Changes to a minibinder against small, acid-soluble spore protein tlp

The target was the small, acid-soluble spore protein tlp from Psychrobacillus.

Target sequence: MPKTKRGPNDRANSEERLKKTIRHMEAAEIAMEYAPKEDVAAIKKKNEHRAESIEELEKEIKSAEKTGLKGYL

Starting binder sequence: SLAAHMSPEEVLDEVLRVLREQFGPRYARRVNANEADLRRRARGLSKRQIAAFLAGLLAAHSKRGDQILDAVFSLVDN

Computed backbone of the complex, before any changes:
Amino acid sequence: MPKTKRGPNDRANSEERLKKTIRHMEAAEIAMEYAPKEDVAAIKKKNEHRAESIEELEKEIKSAEKTGLKGYL
Amino acid sequence: SLAAHMSPEEVLDEVLRVLREQFGPRYARRVNANEADLRRRARGLSKRQIAAFLAGLLAAHSKRGDQILDAVFSLVDN
Repeated sequence: MPKTKRGPNDRANSEERLKKTIRHMEAAEIAMEYAPKEDVAAIKKKNEHRAESIEELEKEIKSAEKTGLKGYL
Repeated sequence: SLAAHMSPEEVLDEVLRVLREQFGPRYARRVNANEADLRRRARGLSKRQIAAFLAGLLAAHSKRGDQILDAVFSLVDN
């Protein structure tokens, strides 16, 4: 079932996903400090994808603000 | 919470147990094969650093990596 537009639930879901993704990225930064060097590239690649997801989620949240959903959450 | 009353070594033991038990035999093999090195690298780390280190490293090699991170953080945040 395609999900393209929903009201405050879509924004709240995006904000929850953003919070989790940031926390996962921070955890991965810590992991890179202590991991074997051969594993660092895999961790970094995951974090590159997380950074892209963060950008997309921020755009989704800002788009909800522009439609008059201020004070969300 | 369980983690609030645990030493860093106890948190490490519990995170390894969760990874062995909840993500299938592939992760159990990875944990077993690397346990001594993982424990050596975790020496001196705080409980939060241990959780991040283990979950972040082992999640990097899985398409279920975010679920692994969520499970480990649920454990240490309580």

All structures were computed models of the binder with its target, and all binding outcomes were predicted from them rather than measured.

Trial 1 made the change A52->W in helix 3 of the starting binder, where alanine lay against target residues A27 and I30. The calculation disfavored it. Tryptophan reached the same residues and found no new partner, so its large ring probably crowded a spot that a methyl group already filled. The starting design remained the incumbent.

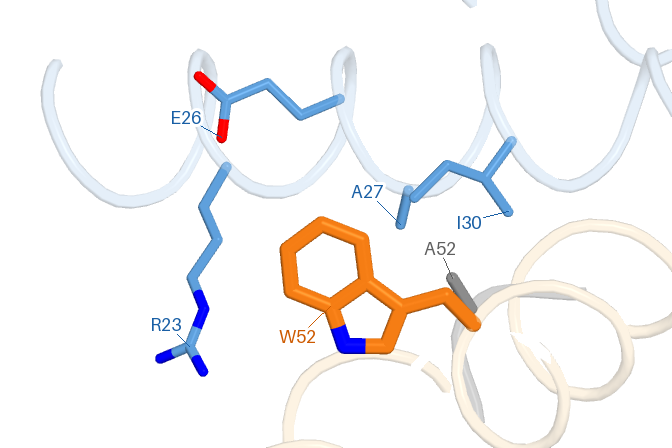
Binder change A52->W near target R23, E26, A27 and I30, with the old side chain in gray, the new one in orange and target residues in blue. The close-ups each come from a single predicted structure, whose polar contacts are dashed; the text counts only contacts that most of the models share.

Trial 2 tested R41->D in binder helix 2. The arginine hydrogen-bonded to the backbone of target Y34 and A35 and rested on P36. Predicted affinity was far lower than the incumbent's, and the change was dropped. The variant could not be placed reliably on the target. A likely cause was that aspartate, short and negatively charged, could neither match arginine's reach nor donate hydrogen bonds to backbone carbonyls.

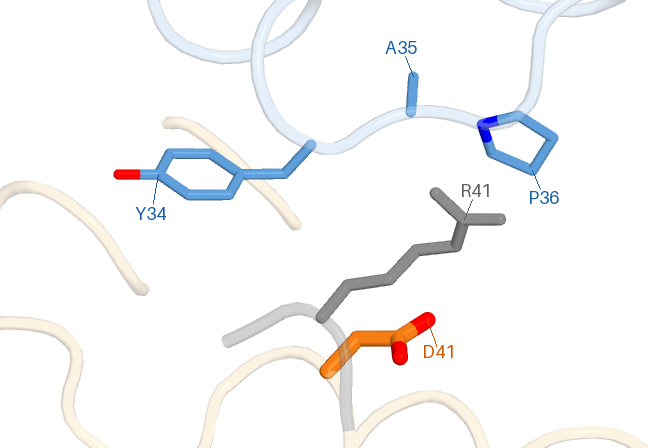
Binder change R41->D with target Y34, A35 and P36.

In trial 3, L45->Y replaced a binder loop leucine that leaned on target Y34. This variant came out far behind the incumbent in the prediction. Its binding mode was too uncertain for contacts to be read. The longer, more rigid tyrosine may have been unable to settle beside the target's ring as leucine had.

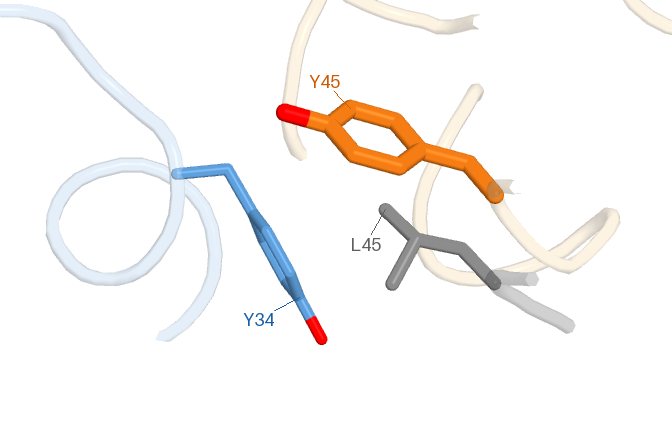
Binder change L45->Y beside target Y34.

Trial 4 introduced A60->I in binder helix 3, where alanine sat against target A42 and I43. It underperformed the incumbent in silico. Isoleucine kept those contacts and also touched target D39 and K46, but the adjoining binder loop lost its hydrogen bonds from H61 to D39 and from the S62 backbone to K46. The branched side chain seemed to gain its packing by displacing that loop.

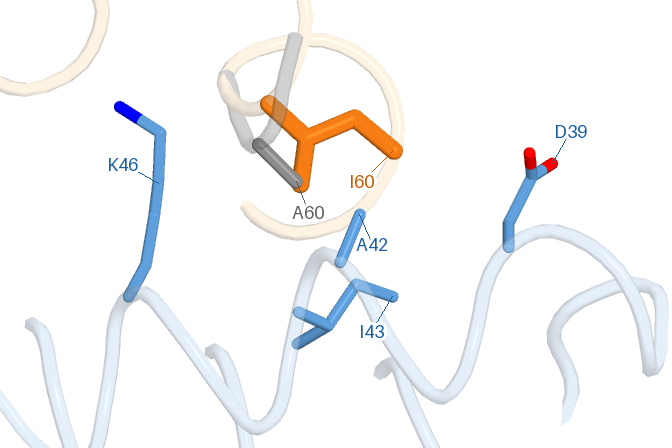
Binder change A60->I among target D39, A42, I43 and K46.

Trial 5 tried L57->V, also in helix 3, at a leucine that contacted target P36 and D39. The change was predicted to be deleterious, and the incumbent stood. Valine still met D39 but touched target A35 in place of P36. Its shorter reach probably fitted this surface less well, and its branching next to the backbone may also have been less suited to a helix.

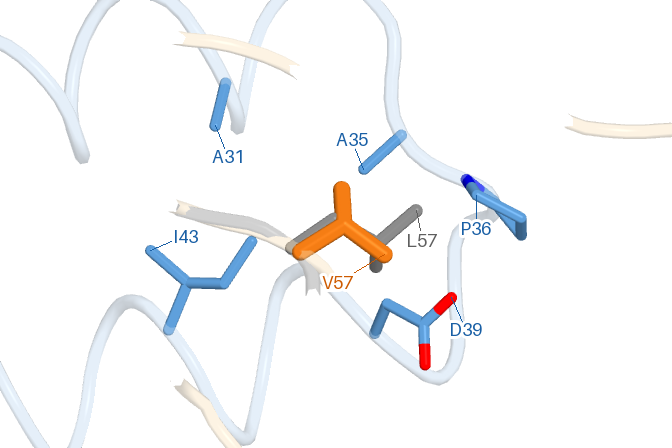
Binder change L57->V with target A31, A35, P36, D39 and I43.

In trial 6, K63->L altered a binder loop lysine that only grazed target K46. The prediction put it about level with the incumbent, and it was not kept. Leucine made no lasting contact with the target. Removing a positive charge near another lysine might have relieved repulsion, but the position was apparently too peripheral for that to matter.

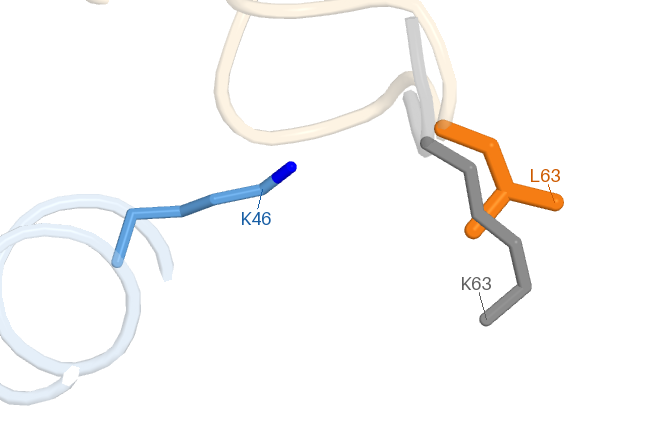
Binder change K63->L near target K46.

Trial 7 made F53->Y in binder helix 3, where phenylalanine pressed against target Y34. It was strongly disfavored by the calculation relative to the incumbent, and no dependable arrangement of the complex emerged. Since the only addition was a hydroxyl, the tip of the ring probably lay where there was no room for it, or no partner to compensate for burying a polar group.

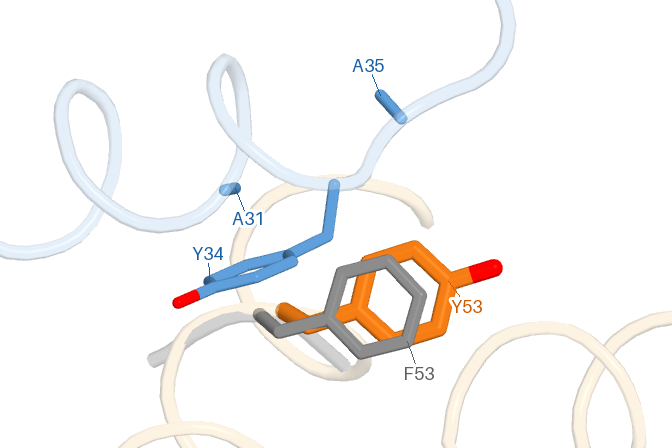
Binder change F53->Y with target A31, Y34 and A35.

Trial 8 returned to the binder leucine against target Y34, with L45->P. Predicted affinity fell far below the incumbent's. The position of the binder on the target became uncertain. Proline may have distorted the loop while withdrawing leucine's nonpolar surface. Together with the tyrosine result, this suggested that the site depended on leucine's particular size and shape.

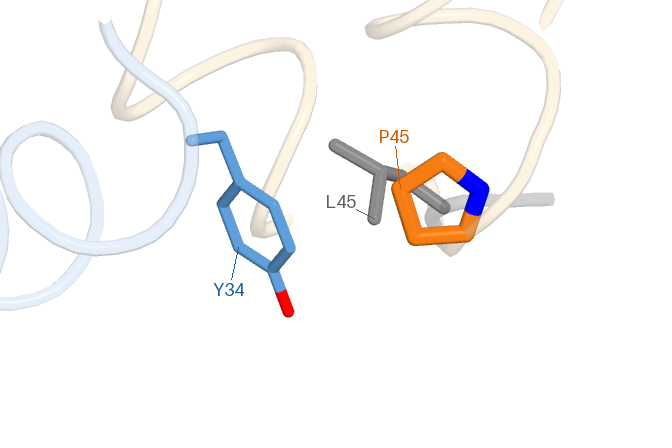
Binder change L45->P beside target Y34, with the variant superimposed on the earlier design's pose.

Trial 9 tested K63->I at the binder lysine that brushed target K46. This was predicted to be neutral, so the starting design was still the incumbent. Isoleucine likewise made only glancing contact with K46. As with leucine, a hydrophobic side chain here appeared to have little target surface to bury itself against.

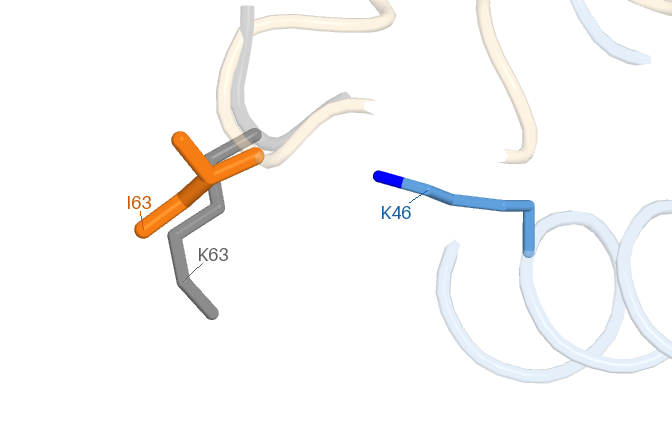
Binder change K63->I near target K46.

Trial 10 introduced D66->E in binder helix 4. The aspartate lay against target H24, hydrogen-bonded to it and formed a salt bridge with target R50. The variant outperformed the starting design in silico and became the incumbent. Glutamate kept the hydrogen bond and salt bridge but no longer packed against H24, and binder L57 lost contact with target P36. No added contact explained the gain. Possibly aspartate, with its charge held close to the backbone, had been an awkward fit.

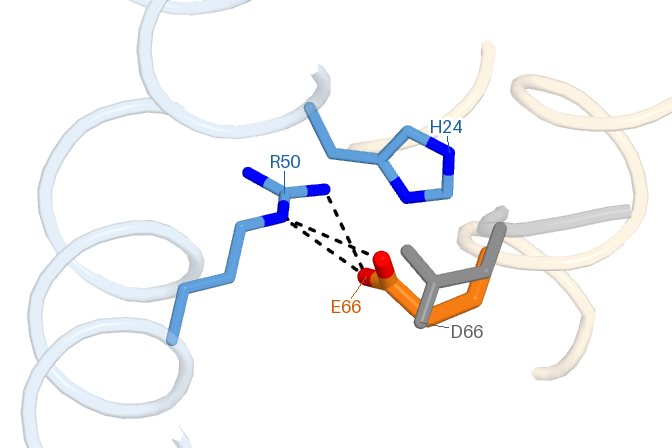
Binder change D66->E with target H24 and R50.

In trial 11, S62->A was made on the design carrying E66. This binder loop serine hydrogen-bonded to target K46 through its backbone. Predicted affinity was essentially unchanged, and the incumbent was retained. Alanine preserved the backbone bond, which suggested that the serine hydroxyl contributed little.

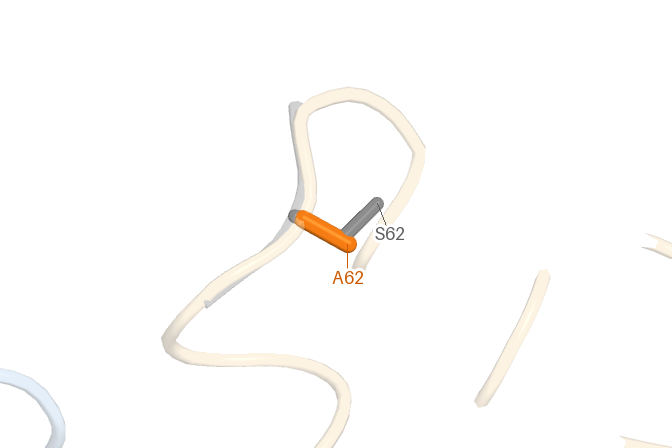
Binder change S62->A, with no target residue close enough to be drawn.

Trial 12 tried S62->G at the same serine, whose backbone bonded to target K46. The calculation favored it, and the new incumbent carried G62 alongside E66. The bond to K46 persisted. Elsewhere, binder D70 made a salt bridge with target K20 that the previous incumbent lacked, while binder F73 moved off target H24. Because alanine had been neutral, losing the hydroxyl was an unlikely explanation. Glycine's wider range of backbone angles may instead have eased the loop and let helix 4 adjust.

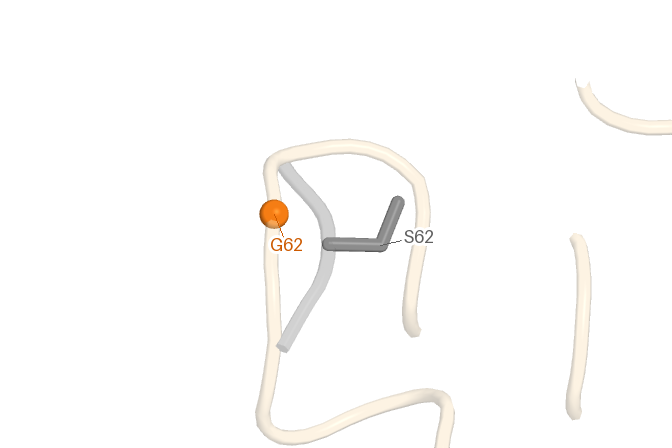
Binder change S62->G, with no target residue within drawing range.

Trial 13 made L38->Y in binder helix 2, at a leucine without any persistent target contact. It came out roughly even with the incumbent and was not carried forward. Tyrosine did not engage the target either, so the larger ring was presumably accommodated outside the interface.

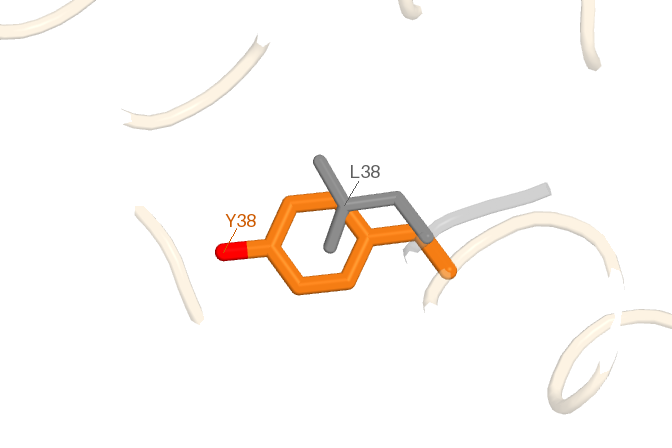
Binder change L38->Y, with no target residue near enough to appear.

Trial 14 tested F73->L in binder helix 4, where the incumbent's phenylalanine rested on target A27. The change was predicted to be beneficial and joined G62 and E66 in the incumbent. Leucine touched both A27 and target R23. Being smaller and more adaptable than the flat ring, it probably fitted better between the alanine and the nonpolar stem of the arginine.

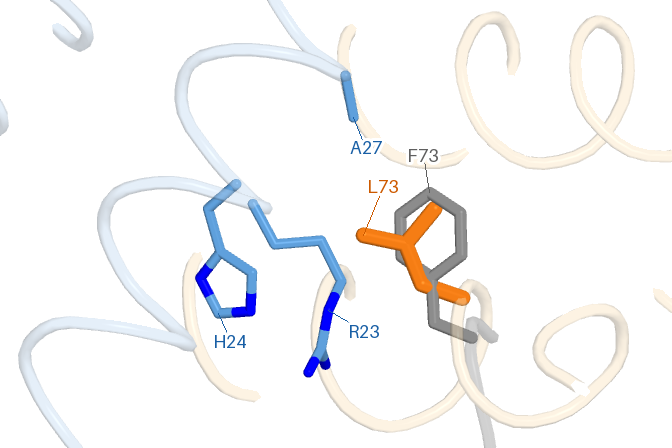
Binder change F73->L with target R23, H24 and A27.

In trial 15, E66->P replaced the binder glutamate that hydrogen-bonded to target H24 and paired with R50. The calculation showed no clear preference, and the incumbent kept E66. Proline only skimmed H24 and formed no salt bridge. The backbone bond from binder G62 to target K46 also disappeared, as did the packing of binder D70 against target K20. The contacts did not explain why these losses cost so little, although proline is often tolerated near the start of a helix.

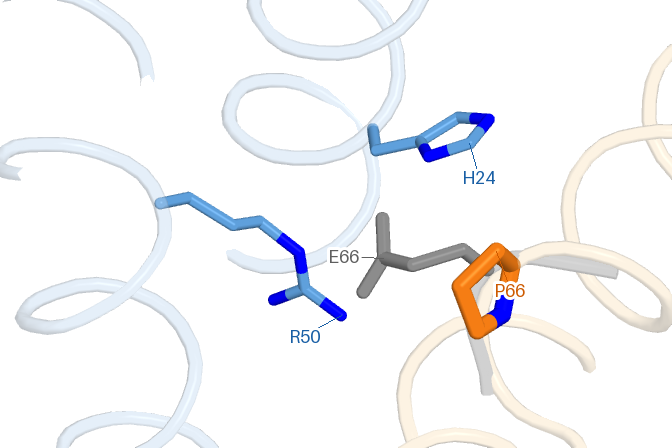
Binder change E66->P with target H24 and R50.

Trial 16 made E66->Q, removing the charge from the glutamate that bonded to target H24 and R50. The variant performed about as well as the incumbent in silico and was not adopted. Glutamine scarcely reached H24, and both the salt bridge and the bond from binder G62 to target K46 were lost. With proline and glutamine each matching glutamate, the earlier gain at this position more plausibly came from removing aspartate than from improving a charge pair.

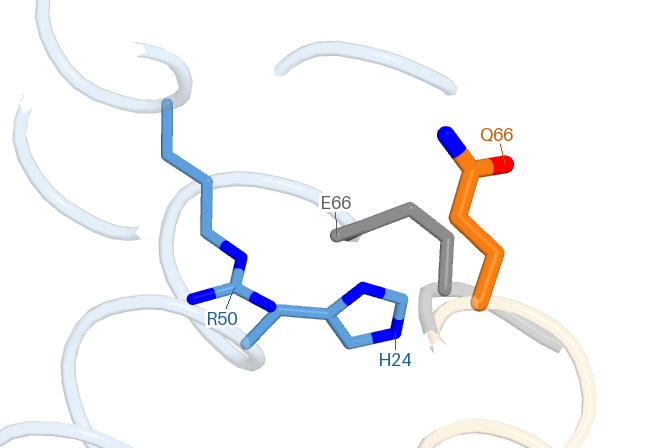
Binder change E66->Q with target H24 and R50.

The best design overall carried S62->G, D66->E and F73->L. Its predicted affinity was far higher than that of the starting design, and its interface was modeled with confidence.

Final binder sequence: SLAAHMSPEEVLDEVLRVLREQFGPRYARRVNANEADLRRRARGLSKRQIAAFLAGLLAAHGKRGEQILDAVLSLVDN

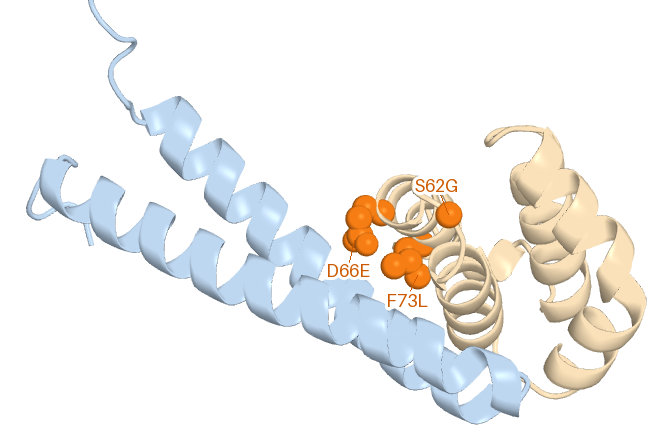
The final complex, with the target in pale blue, the binder in pale orange and the changes S62->G, D66->E and F73->L marked by orange spheres.

The predictions were most sensitive around target Y34, A35 and P36. There they favored an arginine at binder position 41 to hydrogen-bond to the target backbone, with leucine at 45 and phenylalanine at 53 against Y34. Aspartate at 41, tyrosine or proline at 45 and tyrosine at 53 were the changes most strongly disfavored. Along binder helix 3, they favored closely fitted nonpolar side chains: alanine over tryptophan at 52, alanine over isoleucine at 60, and leucine over valine at 57. Extra bulk at those alanines was predicted to be harmful even when it added contacts.

Further along the binder, the predictions favored a flexible glycine at 62 and leucine over phenylalanine at 73, facing target R23 and A27. At 66 they preferred glutamate to aspartate without requiring a negative charge, and they were indifferent to the changes tried at 38 and 63. The final model also placed binder L69 against target H24, hydrogen-bonded binder H61 to target D39, and paired binder D70 and D77 with target K20 and R23, respectively, though no trial tested how much those binder residues contributed.